The target is a NIPSNAP family containing protein from Desulfosarcina ovata, with the sequence: MITCYLRYVIDPYKIDQFEEYAKMWIPLVNKFEGTHHGYWLPYEGANNIAIALFSFPSLKAYEEYRMKIAQDEDCQKAFKFKEETRCIKSIERSFMKPLLE

The starting design is a minibinder of 89 residues, with the sequence: GEEDELEKEIIILEFQLEQIEDMLDMLVARFDHLERRLEQAGGNGKKRKEIEEELERVREMYESYQRMYREVERRYREAEREARRAKKR

Here is the predicted structure of the unmutated complex.
Amino acid sequence: MITCYLRYVIDPYKIDQFEEYAKMWIPLVNKFEGTHHGYWLPYEGANNIAIALFSFPSLKAYEEYRMKIAQDEDCQKAFKFKEETRCIKSIERSFMKPLLE
Amino acid sequence: GEEDELEKEIIILEFQLEQIEDMLDMLVARFDHLERRLEQAGGNGKKRKEIEEELERVREMYESYQRMYREVERRYREAEREARRAKKR
């Protein structure tokens, strides 16, 4: 099992748009056999950083996910929403091994 | 219309390029990780061989995704040019 950690630098004036974007992705990751663990949004401190975690059984499953979402209409709509709103300034991605036992 | 279909194609191609770029970045990070593990393996021949085999697989995947990136990028540039010409009319 691998976990993808995402760190978003967001436009602080567009937190609501980021929340809409995030809500689109939770079911979409799950649709392609991923497990979305959720989003963590700004609260106290930095007002422009959010994180997300989602997991896949293997890197092969993650590869298949990335290629499948490129062809999916709902994922394309989420991408278009991201591009139109410009709520995200940058994304940093890291792959981690979960320590659960 | 024609412009609408070209715009949809451009969005799809942009999304595909983003996915391939993310895969390439992941493979670079995995390659770096495996190189460090190889250095730490020392004289353990079985462990070294396993890591070296994985490094070769990662290299092959990286080259494959690079070829895919170039193909998709070419299609993206063609679609952009077509969309610009359609707007001039």

The site is a largely helical face of the target, with Arg93 and Phe95 contributed by a strand. On the binder's first helix, Phe15 sits among target Trp25, Ile69, Ala70, Cys75, Gln76 and Phe79. Binder Gln19, Asp22 and Met23 gather around target Arg66, and binder Met26 reaches target Leu59 and Phe95. From the second helix, binder Met61 and Tyr65 lie against target Glu63 and Met67, respectively.

All structures and binding effects described here are computed, and none has been measured. Each step mutates the best binder so far, called the reference.

Step 1 changes isoleucine 11 to lysine and glutamate 18 to methionine, and the variant is expected to be a weaker binder. In the reference, both residues rest on target Phe79, with Ile11 also touching target Lys80 and Glu18 forming a salt bridge to target Lys82. The variant cannot be placed reliably. Adding positive charge and removing negative charge near these lysines may be unfavorable.

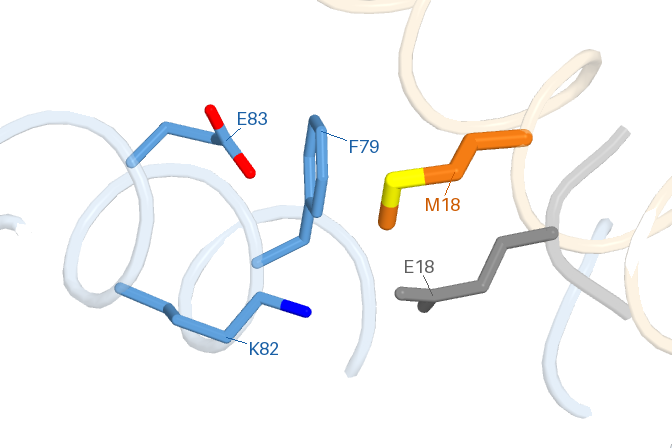
Glutamate 18 to methionine, with the old side chain in gray, the new one in orange, and target Phe79, Lys82 and Glu83 in blue. Throughout, dashed lines are the polar contacts of just the one model drawn; only those that persist from model to model count as bonds in the text.

Step 2 mutates phenylalanine 15 to tyrosine and arginine 30 to isoleucine, making the design less likely to bind, by the model. Binder Phe15 occupies a mostly nonpolar pocket, whereas Arg30 only grazes target Leu59. The added hydroxyl may suit that pocket poorly, but no dependable pose emerges to support this.

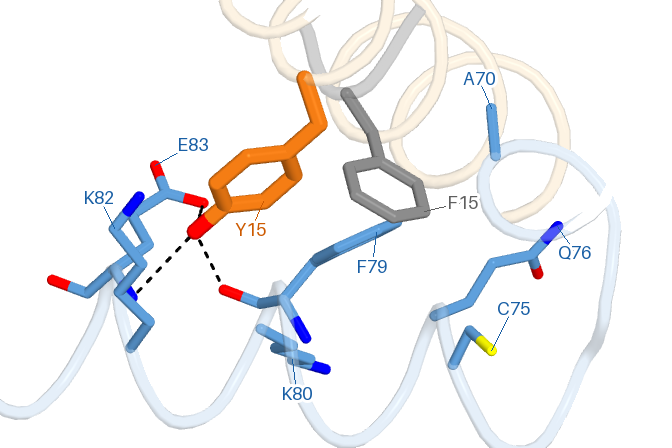
Phenylalanine 15 to tyrosine, near target Ala70, Cys75, Gln76 and Phe79.

In step 3, glutamate 14 to methionine and aspartate 22 to glutamate are introduced, and the modelled interface improves. Binder Met14 keeps the contact with target Phe79 and extends to Glu83. Binder Glu22 still lies against target Arg66 and Arg93, though its salt bridge is now to Arg93 alone. Replacing an acid with a nonpolar chain beside a ring and another acid may help, but neither mutation is isolated. Both enter the reference.

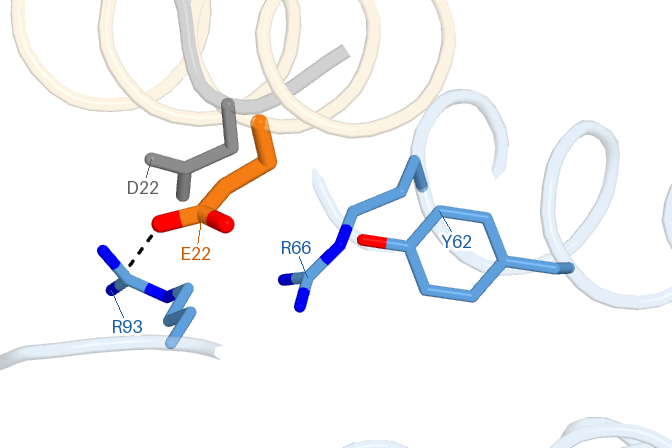
Aspartate 22 to glutamate, with target Tyr62, Arg66 and Arg93.

Step 4 changes phenylalanine 15 to isoleucine, and a much weaker binder is expected. The ring spans the target pocket from Trp25 to Phe79, and the variant has no trustworthy placement. A shorter, branched side chain probably cannot reproduce that fit, despite being hydrophobic.

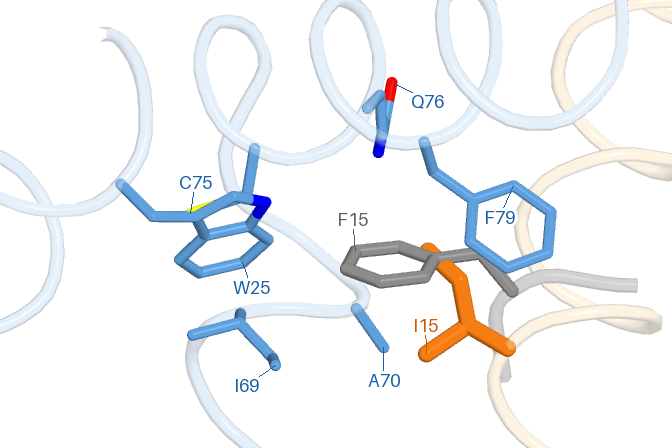
Phenylalanine 15 to isoleucine, among target Trp25, Ile69, Cys75 and Phe79.

With methionine 23 to histidine in step 5, the modelled interface deteriorates sharply. Binder Met23 nestles against target Tyr62, Glu63 and Arg66, while the variant's pose is uncertain. A flexible, nonpolar chain plausibly follows this surface better than a rigid, polar ring.

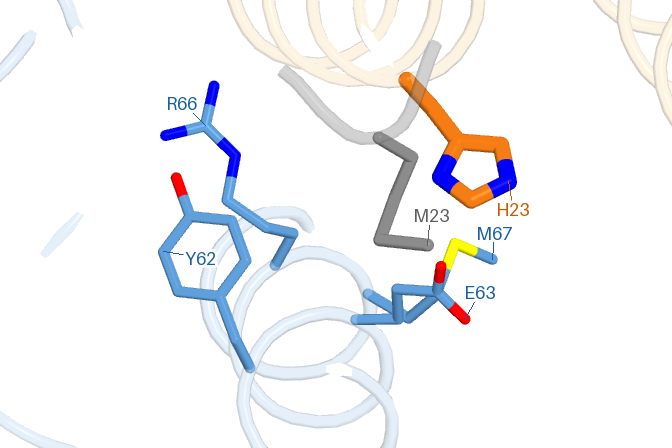
Methionine 23 to histidine, beside target Tyr62, Glu63, Arg66 and Met67.

Step 6 combines phenylalanine 15 to tyrosine with glutamine 19 to isoleucine. By the model, the result is far less likely to bind. Besides altering the pocket residue, it removes the amide through which binder Gln19 hydrogen bonds to target Arg66. No reliable complex is predicted, and either change could be responsible.

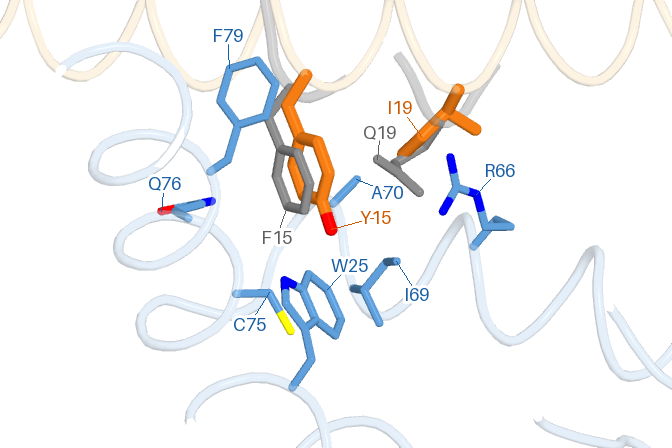
Phenylalanine 15 to tyrosine and glutamine 19 to isoleucine, with target Arg66, Ile69, Ala70 and Phe79.

Step 7, phenylalanine 15 to alanine with arginine 30 to glutamate, is expected to give a far weaker binder. Alanine lacks the ring that fills the pocket, and glutamate reverses the charge of a residue resting on target Leu59. The model finds no settled pose, and the two effects cannot be separated.

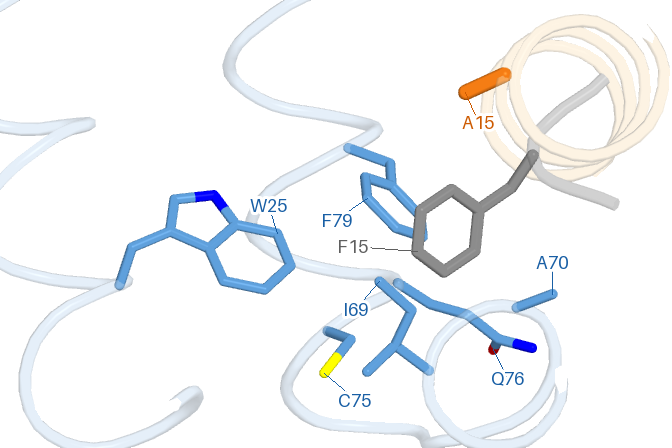
Phenylalanine 15 to alanine, among target Trp25, Ile69, Gln76 and Phe79.

Step 8 changes methionine 26 to tyrosine, arginine 57 to histidine and tyrosine 65 to phenylalanine. The design is more likely to bind, by the model, and becomes the reference. Binder Tyr26 retains target Tyr62 and Phe95, gives up Leu59 and hydrogen bonds to Glu63. Binder His57 also hydrogen bonds to target Glu63 and touches Lys60, where arginine has no lasting contact. Binder Phe65 loses its predecessor's bond to target Glu63 but lies against Arg66 and Met67. Binder Arg30 also gains a salt bridge to Glu63, so a polar network around this target carboxylate may underlie the joint gain.

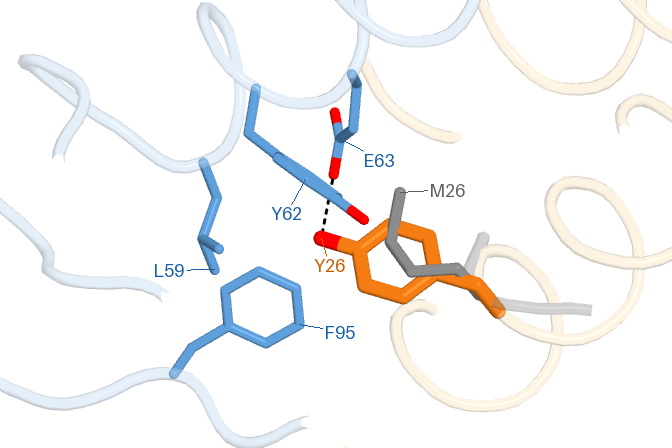
Methionine 26 to tyrosine, with the old binder laid onto the new pose, beside target Leu59, Tyr62, Glu63 and Phe95.

In step 9, isoleucine 12 to alanine accompanies arginine 70 to proline, and the modelled interface improves. Binder Ala12 touches target Gln76 as isoleucine does, and binder position 70 has no stable target contact before or after. Nearby packing changes, with binder Met14 regaining target Phe79, but the contacts do not explain the gain, and proline usually strains a helix. Both mutations are carried forward.

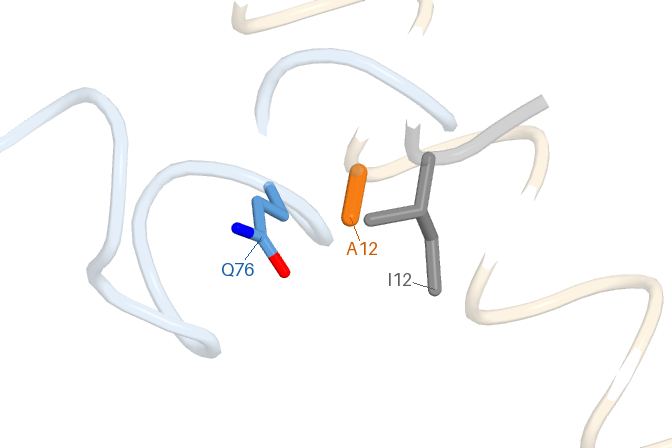
Isoleucine 12 to alanine, next to target Gln76.

Step 10 mutates serine 64 to lysine and glutamate 71 to aspartate, leaving predicted binding about the same. Neither original residue steadily engages the target, and of the new ones only Lys64 brushes it, at Met67. A salt bridge from binder Lys8 to target Glu73 appears without evident benefit, and the reference stands.

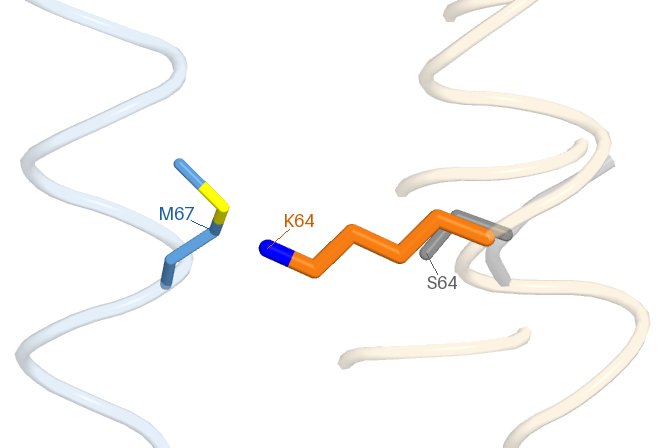
Serine 64 to lysine, near target Met67.

Step 11 introduces glutamine 19 to histidine, tyrosine 26 to leucine and arginine 30 to glutamine, and the modelled interface deteriorates greatly. In the reference, Gln19 hydrogen bonds to target Arg66, while Tyr26 and Arg30 both engage target Glu63. The variant cannot be positioned with confidence, perhaps because these polar links are disturbed together.

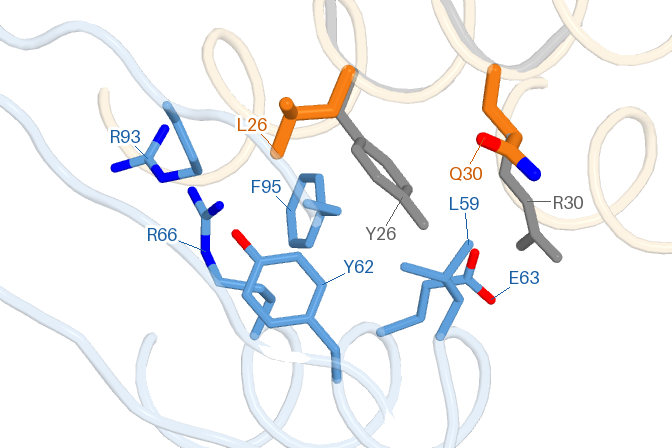
Tyrosine 26 to leucine and arginine 30 to glutamine, laid onto the earlier pose, with target Leu59, Tyr62, Glu63 and Phe95.

Step 12 changes phenylalanine 15 to leucine, and the variant is expected to be a much weaker binder. The pose shifts, with Leu15 leaving target Ile69, Ala70, Cys75 and Gln76 to lie on Phe79, Lys80 and Glu83. Binder Glu18 also loses its salt bridge to target Lys82. Leucine apparently cannot stand in for the ring.

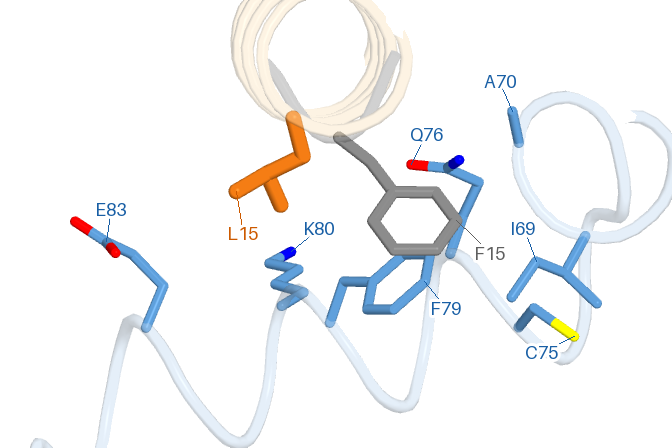
Phenylalanine 15 to leucine, with target Ile69, Gln76, Phe79, Lys80 and Glu83.

Step 13 brings alanine 12 to tyrosine, methionine 14 to tryptophan and arginine 30 to isoleucine. Binding becomes far less likely, by the model. Binder Tyr12 trades target Gln76 for a hydrogen bond to Gln71, and binder Trp14 covers target Phe79 and Glu83. Binder Ile30 keeps target Leu59 but cannot pair with Glu63, and binder Glu22 loses the salt bridge it has regained with target Arg66. The lost charge pairs may outweigh the added aromatic contacts.

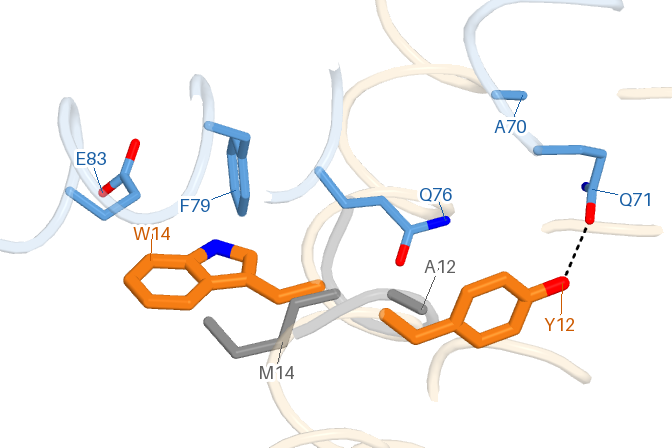
Methionine 14 to tryptophan and alanine 12 to tyrosine, near target Gln71, Gln76, Phe79 and Glu83.

With glutamate 7 to glycine and glutamine 16 to lysine in step 14, the modelled interface is about as good as before, and neither is kept. Binder Glu7 pairs with target Lys80 but also sits near target Glu84, so its removal may cancel both an attraction and a repulsion. Binder position 16 loses its contact with target Ala70, which seems dispensable.

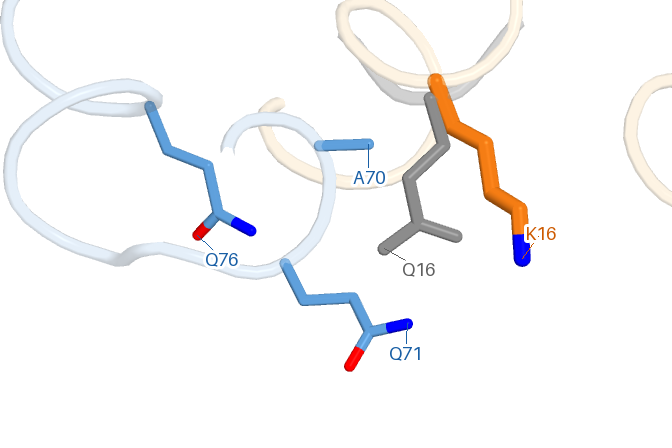
Glutamine 16 to lysine, with target Ala70, Gln71 and Gln76.

Step 15 mutates tyrosine 26 to histidine, and the variant is expected to bind about equally well. Histidine preserves the packing against target Tyr62, Glu63 and Phe95 and the hydrogen bond to Glu63. Either ring appears adequate, probably because both carry a hydrogen bond donor. The reference retains tyrosine.

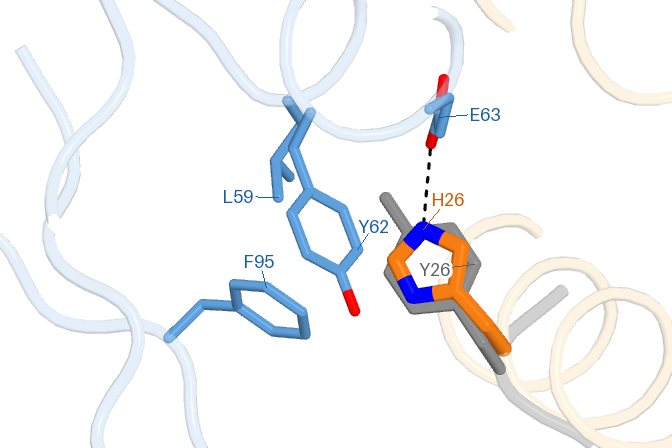
Tyrosine 26 to histidine, beside target Leu59, Tyr62, Glu63 and Phe95.

In step 16, isoleucine 11 to arginine yields what is expected to be a weaker binder. Binder Ile11 touches target Gln76 and Lys80, whereas arginine lies along target Phe79 and Lys80, bringing positive charges close together. Binder Glu22 also loses its salt bridge to target Arg93. Repulsion from Lys80 would fit both this result and the lysine in step 1.

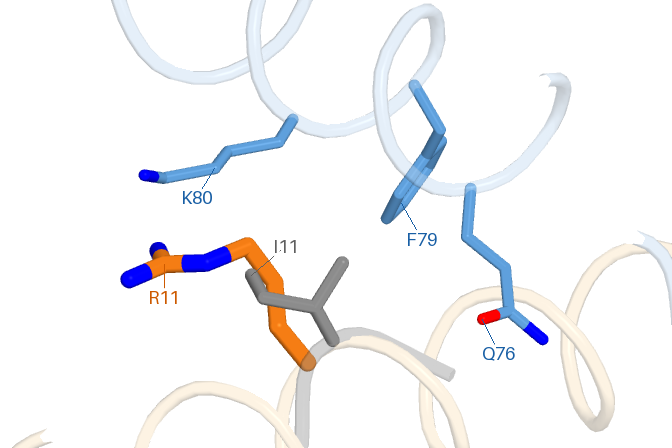
Isoleucine 11 to arginine, with target Gln76, Phe79 and Lys80.

Step 17 changes isoleucine 11 to asparagine and glutamate 18 to histidine. The design is about as likely to bind, by the model, and is not adopted. Binder Asn11 stays against target Lys80 and hydrogen bonds to the backbone of Gln76, suggesting that an uncharged polar residue is tolerated. Binder His18 keeps target Phe79 while shedding both the salt bridge to Lys82 and a repulsion from Glu83, which may balance out.

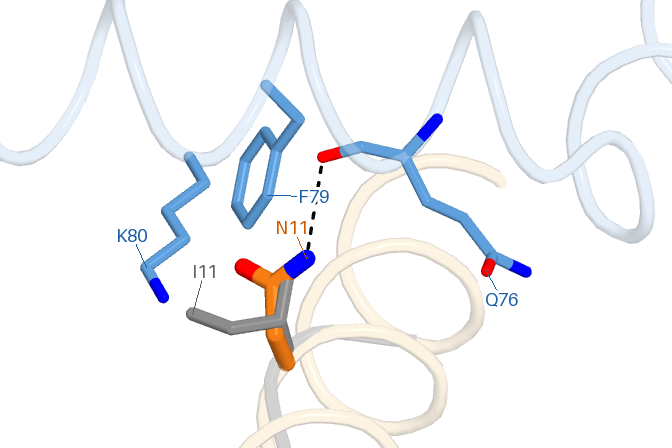
Isoleucine 11 to asparagine, with target Gln76, Phe79 and Lys80.

Step 18 changes phenylalanine 15 to glycine, and the variant is expected to be a stronger binder, becoming the reference. The pocket contacts vanish, and Gly15 only skims target Phe79 and Glu83. The pose shifts so that binder Ile11 meets target Glu83 and Glu84, and binder Ala12 meets target Lys80. Having no side chain may let the helix settle in a way the other replacements do not, although alanine is tried only on an earlier reference and with a second mutation.

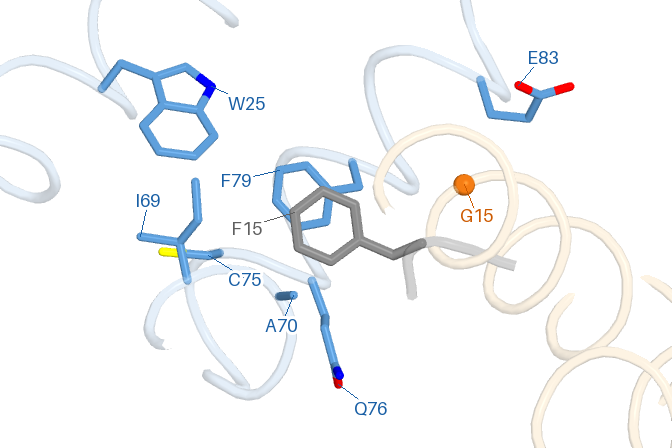
Phenylalanine 15 to glycine, with target Ile69, Ala70, Gln76, Phe79 and Glu83.

The best design overall carries the mutations of steps 3, 8, 9 and 18 and is expected to be a far stronger binder than the start, with a confidently predicted interface. Its sequence is: GEEDELEKEIIALMGQLEQIEEMLDYLVARFDHLERRLEQAGGNGKKRKEIEEELEHVREMYESFQRMYPEVERRYREAEREARRAKKR

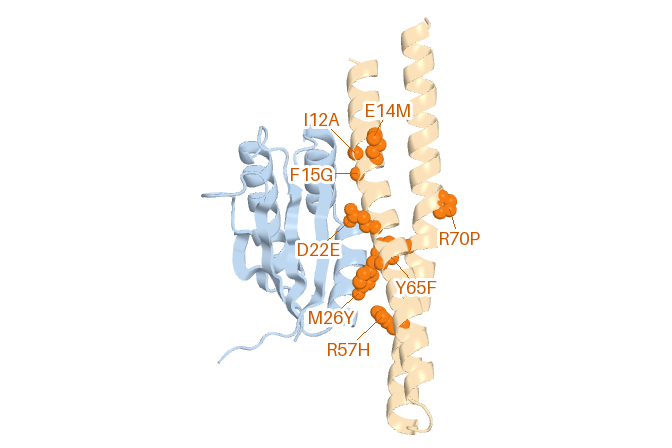
The whole final complex, with the target in pale blue, the binder in pale orange and side chains that differ from the start as orange spheres.

The predictions favor a binder centered on target Glu63 and Arg66. Around Glu63, they favor a hydrogen bonding ring, tyrosine or histidine, at binder position 26, accompanied by Arg30 and His57. Around Arg66, they favor the amide of binder Gln19, an acid at position 22 and the flexible, nonpolar Met23. Binder Met61, Phe65 and Met68 provide hydrophobic cover for target Met67. Several of these preferences rest on combined mutations or on contacts alone.

Toward target Phe79 to Glu84, the predictions favor an uncharged residue at binder position 11, alongside Ala12 and Met14. Binder position 15 works with phenylalanine filling the pocket or, better, with glycine in a shifted pose. They disfavor isoleucine or leucine there, and possibly tyrosine or alanine, as well as positive charge at position 11, histidine at position 23, and combinations that remove Gln19 or Arg30.